Recognition of 1,3-propanediol dehydrogenase by a helical minibinder

An asparagine stood out among the leucines on one face of 1,3-propanediol dehydrogenase, offering a hydrogen bond in otherwise oily surroundings. This face was the target for a three-helix minibinder of 63 residues. None of the binders described here was made or assayed, and their structures and binding effects are all predictions.

Target sequence: MPVSYQQKTAESREKVHNYQCLAGIAFDNVGLGMAHGISHAIGGMFDLGHGLANAIALPYVLEYNAQDHLVKEKLDRLARSINQPDFCVAIKNLNRALNIPTSFKDAGISKQLFEDNFKLLVENSLKGSTRVNPVKASEQDMANLLNSIFHGKEF

Starting binder sequence: SDEELYEEIFRKLEERAKSKGISSLELVEFFFFLAEIYVEDVSNPSQLLDVALKIVDVLVPAQ

Folding the sequences together gives this model.
């Protein structure tokens, strides 16, 4: 590969990485950490793609975090910045347009496997990136949330 | 090429931001926030472009 071509490709990838970092800083406080934590636990246990698990979990995690007034205010500002009336509804509509299942059950996780692994799933979902979530979650909070995501029930 | 795909992504984001009267920087940041969730490999510009068009059209629709 010519040096100039490789250098141009490296500069474009660096630009992408720089915007990823800026986006991480800008959106740090709305709760992607918990979506990633749940996604990691699900993907490790059920061999479900991390992107798909994240996308399924995201609207439920945002609704959970929106119980905090400061998070709700940030979500409302995000929605306004792109002329959307509600950020959580916008994410649900995006998932529908991308043909993303609304629940882990509809994504193909069996009820039996979910129930057999439920306690470990709760424990693993509370680790890692979930620890930086703006709203603290007890074991019971996470259990309720995981049940909602599995069955497709909104808060 | 990869560079052409990345340039097309940024061009489309800027054009949509202009047409809707929103900040190009904010739309680009918003797009990359969602790309971390919806795209398996953001360093793959074909995957990024494919998802980008849907994300932008759903969330910041043309008139």
């Amino acid at each position: 590969m010519p040096v100039s071509y490789q250098q141009k490709t490296a500069e474009s990838r660096e630009k992408v990485h720089n915007y990823q970092c800026l986006a991480g800083i800008a959106f740090d406080n709305v709760g992607l950490g918990m979506a990633h934590g749940i996604s990691h636990a699900i993907g490790g246990m059920f061999d479900l793609g991390h992107g798909l698990a994240n996308a399924i979990a995201l609207p439920y995690v945002l609704e959970y975090n929106a119980q905090d007034h400061l998070v709700k205010e940030k979500l409302d500002r995000l929605a306004r910045s792109i002329n959307q009336p509600d950020f959580c509804v916008a994410i649900k509509n995006l998932n529908r347009a991308l043909n993303i299942p609304t629940s882990f059950k509809d994504a193909g996780i069996s009820k039996q496997l979910f129930e057999d692994n439920f306690k470990l799933l709760v424990e693993n979902s509370l680790k890692g990136s979930t620890r930086v979530n703006p709203v603290k979650a007890s074991e019971q909070d996470m259990a309720n949330l995981l049940n909602s995501i599995f069955h497709g029930k909104e808060f | 090429s990869d560079e052409e795909l990345y340039e097309e992504i940024f061009r489309k984001l800027e054009e949509r931001a202009k047409s809707k009267g929103i900040s190009s920087l904010e739309l680009v940041e918003f797009f990359f926030f969602l790309a971390e969730i919806y795209v398996e490999d953001v360093s793959n510009p074909s995957q990024l472009l494919d998802v980008a068009l849907k994300i932008v059209d759903v969330l910041v629709p043309a008139q």

The binder's Tyr38 hydrogen-bonded to that asparagine, the target's Asn95. Along the same middle helix, Phe30, Phe33 and Ile37 covered a patch that included target Phe27, Leu32, Leu58 and Phe87. The binder's first helix lay along target Val16 and Tyr19, and its third over target Leu94. This design served as the initial running best.

Val42Leu lengthened a binder loop residue that only grazed target Val16 and Gln20. The modelled interaction stayed about the same. Leucine still merely brushed the target's Gln20, suggesting that the position was too peripheral for an extra carbon to matter.

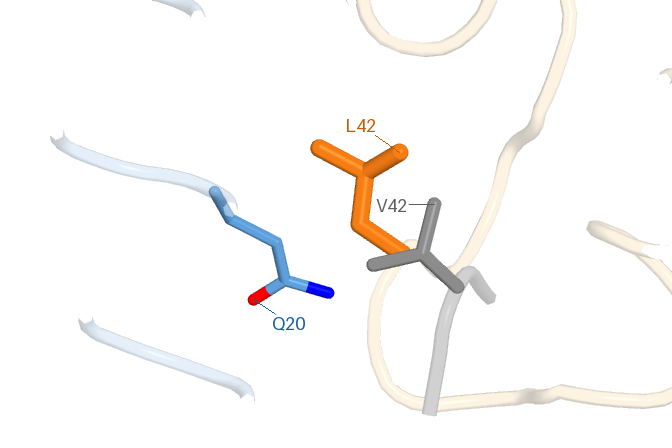
Val42Leu beside target Gln20, with the old side chain gray, the new one orange and the target in blue. Here and below, any dashes link polar atoms that lie close in one sampled model; only those that persist from model to model count as bonds in the text.

Glu40Leu + Val58Asn changed a glutamate at the edge of target Gly51 and Leu52, and a valine resting on target Leu94 and Ala97. The pair weakened the modelled interaction, and no reliable pose emerged. A polar amide may have suited the valine's nonpolar site poorly, though neither substitution was tried alone.

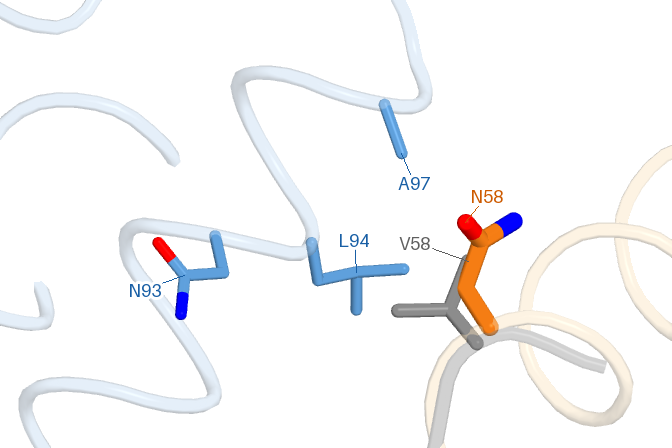
Val58Asn with target Asn93, Leu94 and Ala97.

Ile55Tyr put an aromatic ring on the binder's third helix, where isoleucine had lain against target Leu94. The modelled interaction became much weaker. The binder could not be placed with confidence, perhaps because tyrosine was too large for the space.

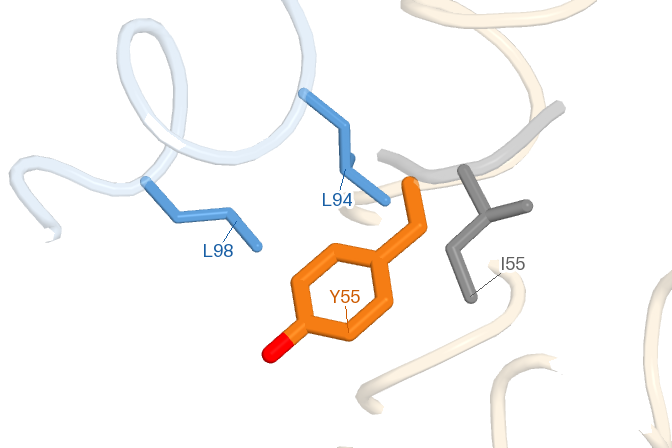
Ile55Tyr with target Leu94 and Leu98.

Leu59Tyr replaced a leucine that touched target Ala90 and Leu94 and hydrogen-bonded through its backbone to target Gln84. A weaker modelled interaction followed, without a dependable pose. The longer, rigid ring probably fitted this surface less well than leucine.

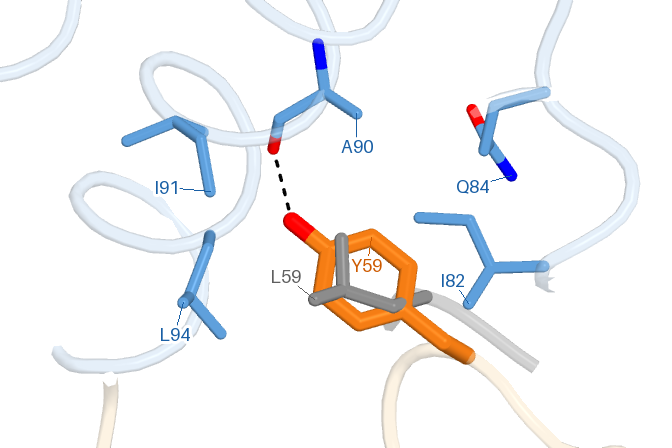
Leu59Tyr among target Ile82, Gln84, Ala90, Ile91 and Leu94.

Tyr38Asp removed the side chain that bonded to target Asn95 and nestled among target Ala55, Leu58, Leu94, Leu98 and Ile100. This greatly weakened the modelled interaction and left the pose uncertain. Aspartate would have vacated much of the pocket and brought in a charge that is costly to strip of water.

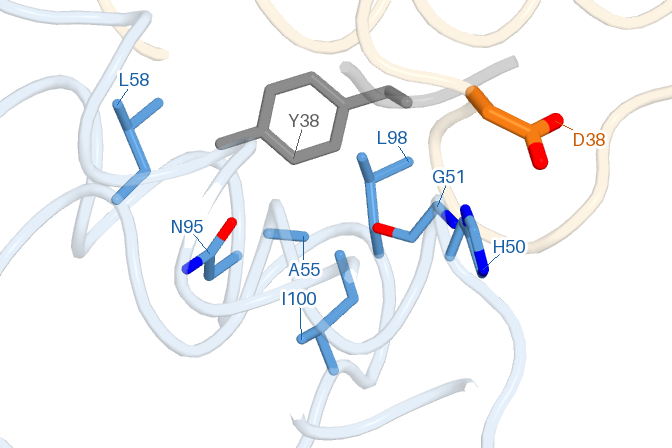
Tyr38Asp laid onto the earlier design's pose, with target residues including Leu58, Asn95, Leu98 and Ile100.

Ile37Val trimmed a carbon from a side chain touching target Leu32, Asn54 and Leu58. The modelled interaction hardly changed. Valine kept the latter two contacts and traded the target's Leu32 for its Ala55, apparently an even exchange.

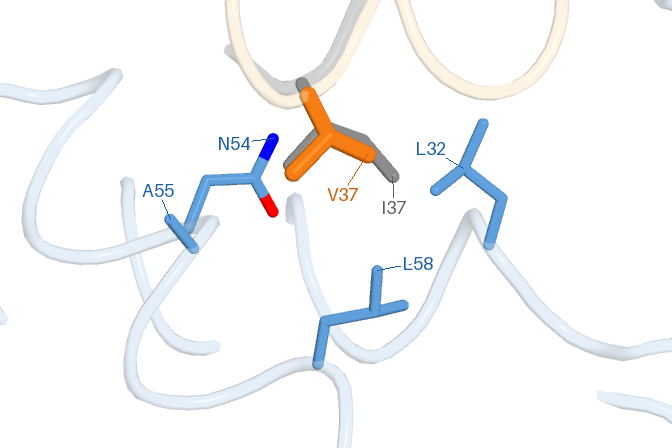
Ile37Val with target Leu32, Asn54, Ala55 and Leu58.

Glu3Asp shortened a residue of the binder's first helix that lay against target Lys8. There was little effect on the modelled interaction. Aspartate added hydrogen bonds to target Thr9, but such bonds probably gained little where water could compete. The starting design remained the running best.

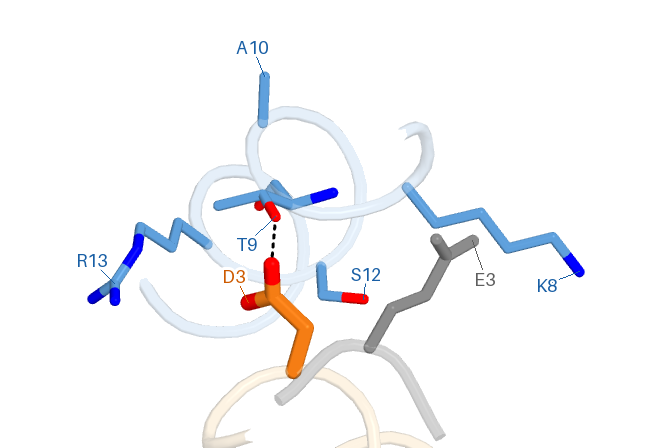
Glu3Asp near target Lys8, Thr9, Ala10, Ser12 and Arg13.

Phe30Leu + Ile37Met altered the middle helix, where the phenylalanine touched target Phe27, Ile82 and Phe87, and the isoleucine target Leu32, Asn54 and Leu58. The modelled interaction grew stronger, and this variant became the running best. Leucine kept the ring's partners, while methionine reached target His36 in place of Leu32. The more flexible side chains may have settled better against the surface, though their contributions could not be separated.

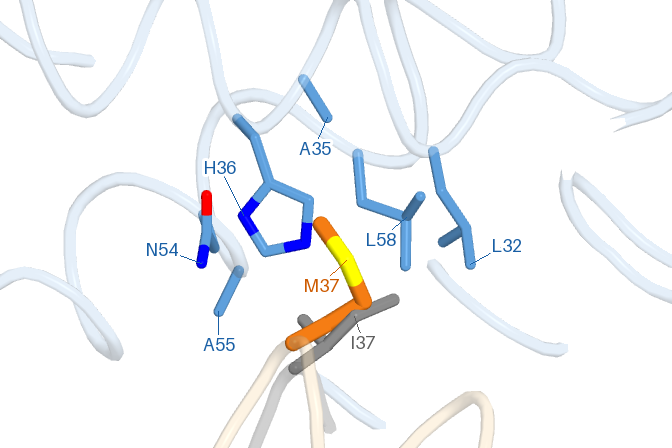
Ile37Met with target residues including Leu32, His36, Asn54 and Leu58.

Leu34Lys + Met37Leu replaced a leucine that skimmed target Leu58, Ile91 and Leu94, along with the new methionine on target His36, Asn54 and Leu58. The result was a far weaker modelled interaction and no trustworthy pose. A charge facing hydrophobic residues seemed the likelier cause, although the branched leucine could have contributed.

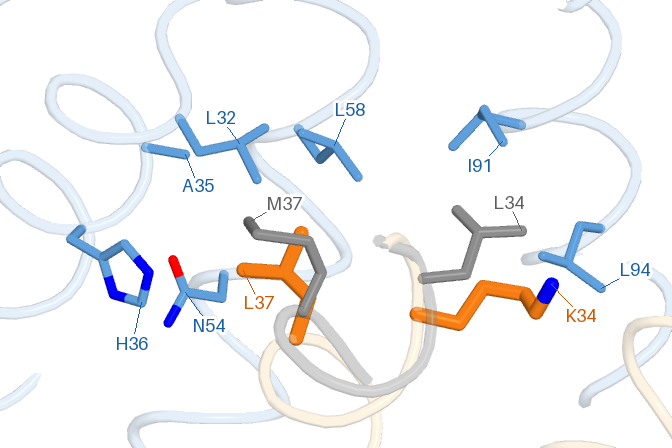
Leu34Lys + Met37Leu with target residues including His36, Leu58, Ile91 and Leu94.

Glu7Met + Ile55Thr changed a glutamate that just reached target Ser12 and the isoleucine on target Leu94. The modelled interaction held about level. Methionine found no lasting partner, and threonine preserved the isoleucine's contact, suggesting that size mattered more than polarity there. The binder's Met37 lost touch with target His36 at no evident cost.

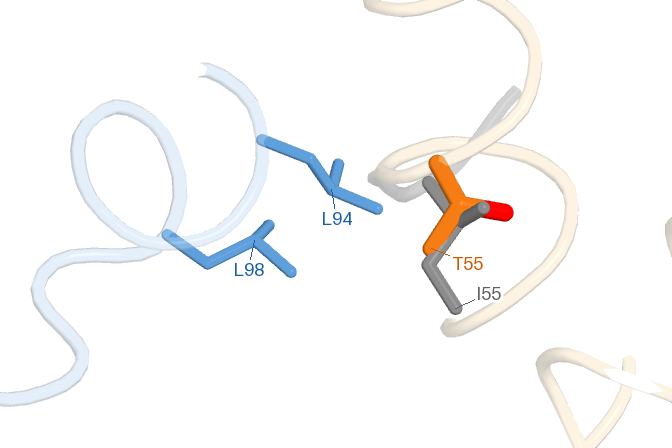
Ile55Thr with target Leu94 and Leu98.

Pro61Ile exchanged a proline in the binder's tail that had no regular contact with the target. It left the modelled interaction essentially as it was, presumably because isoleucine did not engage the target either.

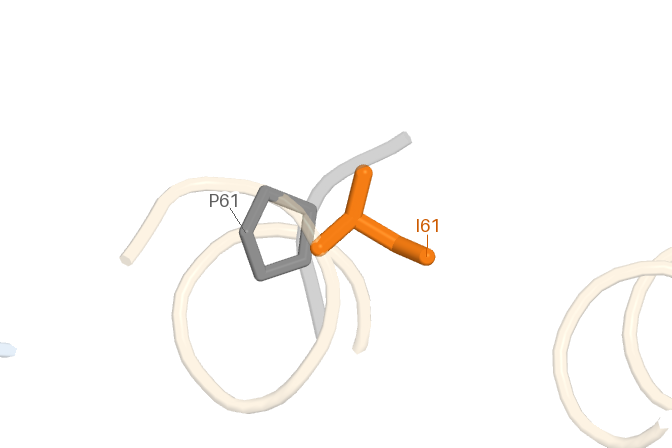
Pro61Ile, with no target residue near enough to be drawn.

Glu40His replaced a loop glutamate that, in the running best, hydrogen-bonded to the backbone of target His50 and Gly51. The modelled interaction was much the same. Histidine made no persistent contact, so those bonds had apparently contributed little.

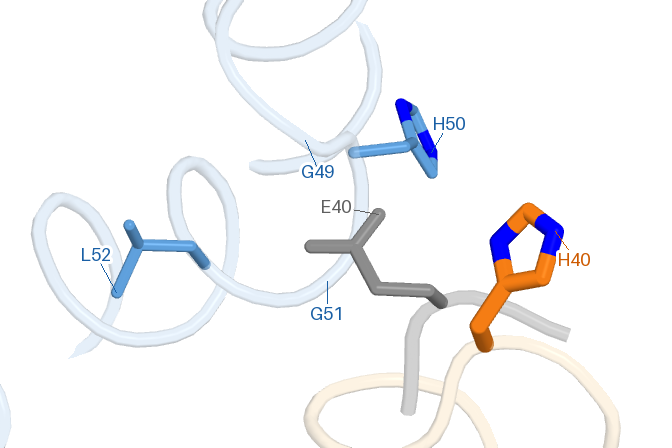
Glu40His near target Gly49, His50, Gly51 and Leu52.

Met37Asp put a short acid where methionine had met target His36, Asn54 and Leu58. The modelled interaction got weaker. Aspartate still touched the latter two, but a carboxylate beside a leucine was probably a poor replacement for the nonpolar isoleucine, valine or methionine.

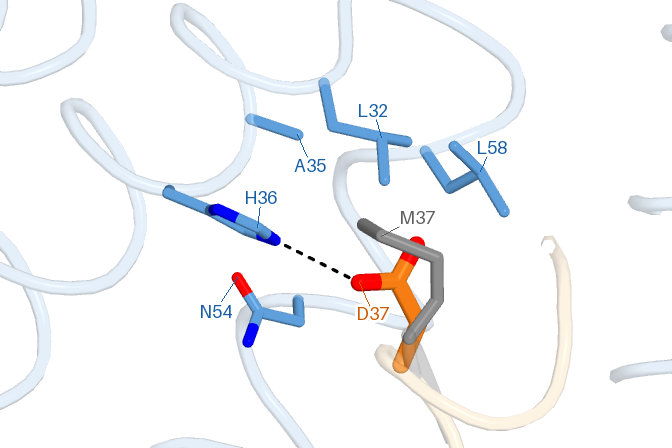
Met37Asp with target Leu32, Ala35, His36, Asn54 and Leu58.

Tyr6Trp + Leu59Pro enlarged a ring on target Val16 and replaced the leucine that engaged target Gln84, Ala90 and Leu94. Together they made the modelled interaction weaker. Tryptophan kept its partner, whereas proline lost the leucine's contacts and the binder's Val60 left target Ile82. This pointed to proline, which often disrupts helices, without isolating it.

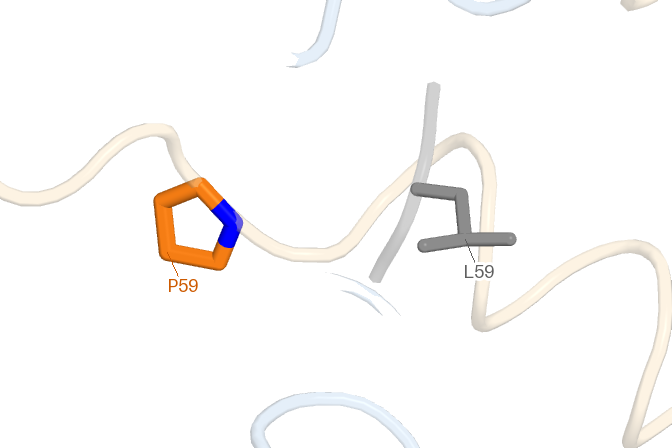
Leu59Pro, with the old binder laid onto the new pose and no target residue near enough to be drawn.

Glu26Ser removed a glutamate that formed a salt bridge with target Arg77. No real change in the modelled interaction resulted. Serine only brushed target Ser81, implying that the ion pair had been dispensable.

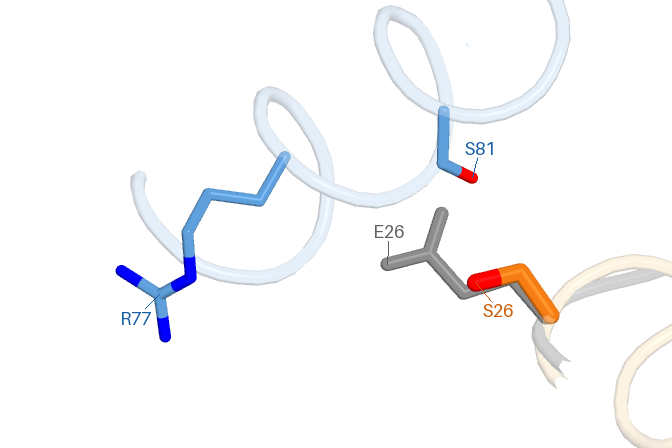
Glu26Ser with target Arg77 and Ser81.

Phe33Gln put a polar amide in place of a ring lying on target Phe27, Leu32, Leu58 and Phe87. The modelled interaction became much stronger, and the substitution joined Leu30 and Met37 in the running best. Glutamine lay against target Ala23 and Phe27, and the binder shifted. Its Leu27 now met target Ser81 and Ile82, and its Glu29 replaced its Val28 on target Tyr19, while its first helix lost contacts with target Lys15 and Val16. The bulky ring may have kept the middle helix from a better seating.

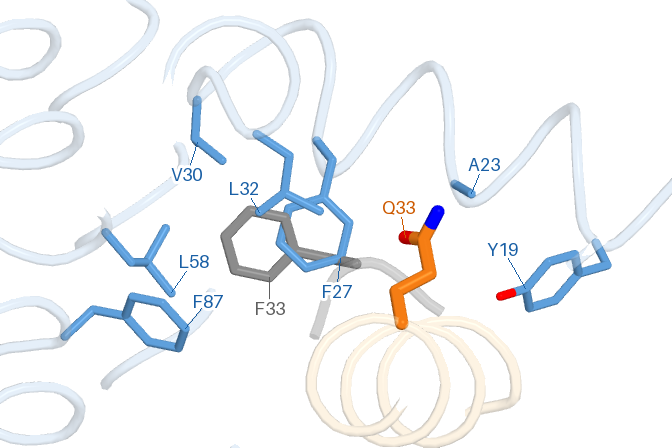
Phe33Gln with target residues including Ala23, Phe27, Leu32, Leu58 and Phe87.

Ser19Glu + Pro61Ile changed a serine with no stable target contact and the tail proline, which now grazed target Gln84. The modelled interaction remained comparable. Glutamate found no partner, while isoleucine touched target Asn83 and Gln84 and made backbone hydrogen bonds to target Ile82 and Asn83. The added contacts did not explain the lack of gain.

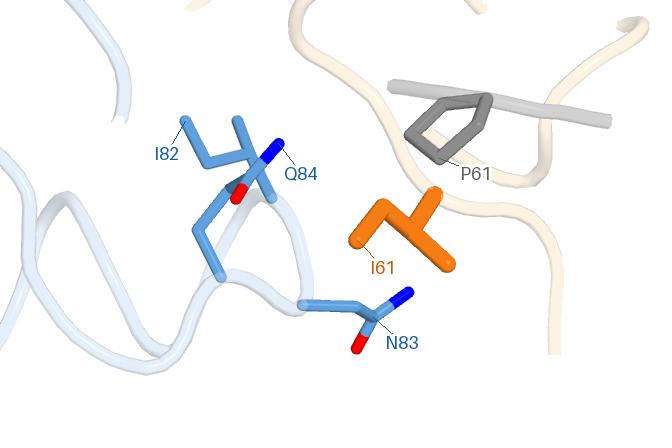
Pro61Ile with target Ile82, Asn83 and Gln84, the old binder laid onto the new pose.

Leu30Phe + Pro61Ile restored a ring where leucine touched target Phe27 and Phe87, and again replaced the proline near target Gln84. The modelled interaction scarcely moved. Phenylalanine met target Leu78 and Phe87, and isoleucine repeated its contacts. Binder position 30 apparently accepted either side chain, hinting that Met37 had driven the earlier joint gain, although the pose had since changed.

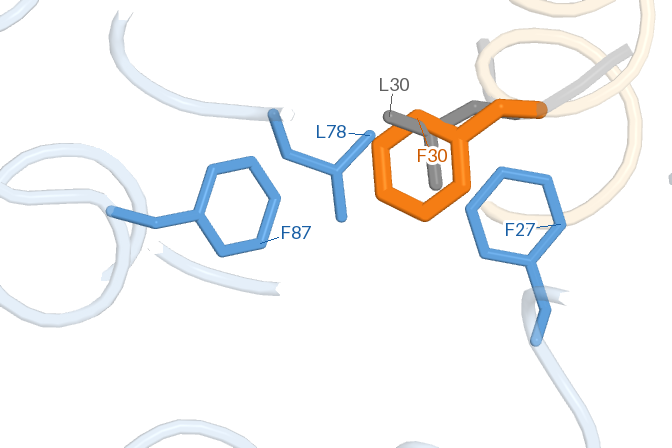
Leu30Phe with target Phe27, Leu78 and Phe87.

The best design overall carried Phe30Leu + Phe33Gln + Ile37Met. Its modelled interaction was far stronger than that of the starting binder, and its interface was predicted with confidence.

Final binder sequence: SDEELYEEIFRKLEERAKSKGISSLELVELFFQLAEMYVEDVSNPSQLLDVALKIVDVLVPAQ

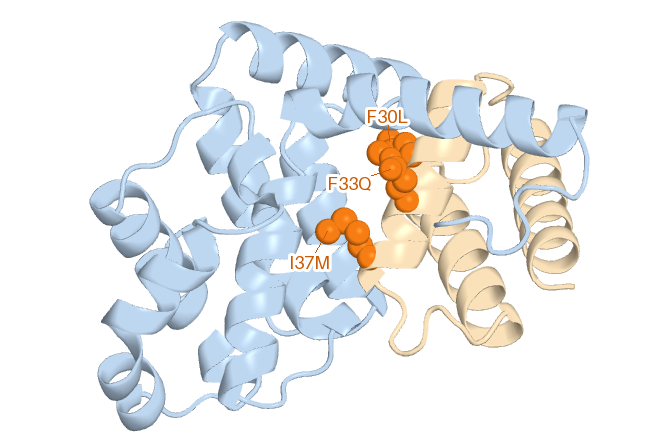
The final complex, with the target pale blue, the binder pale orange and the side chains that differ from the start as orange spheres.

The predictions favored a binder whose middle helix set Tyr38 in the hydrophobic pocket beside target Asn95 and held a nonpolar residue, methionine in the best design, at position 37. They preferred glutamine to phenylalanine at binder position 33, next to target Ala23 and Phe27, and accepted leucine or phenylalanine at position 30. On the binder's third helix they favored a compact side chain at 55 and leucine at 59, both against target Leu94. Less certainly, because the evidence came from paired substitutions, they favored keeping the binder's Leu34 and Val58.

The binder residues to avoid were aspartate at 37 or 38, tyrosine at 55 or 59, and probably lysine at 34, asparagine at 58 and proline at 59. Hydrogen bonds and salt bridges at the rim came and went with little predicted effect. What this target appeared to want was a close fit of the middle and third helices, with charge and excess bulk kept off its hydrophobic face.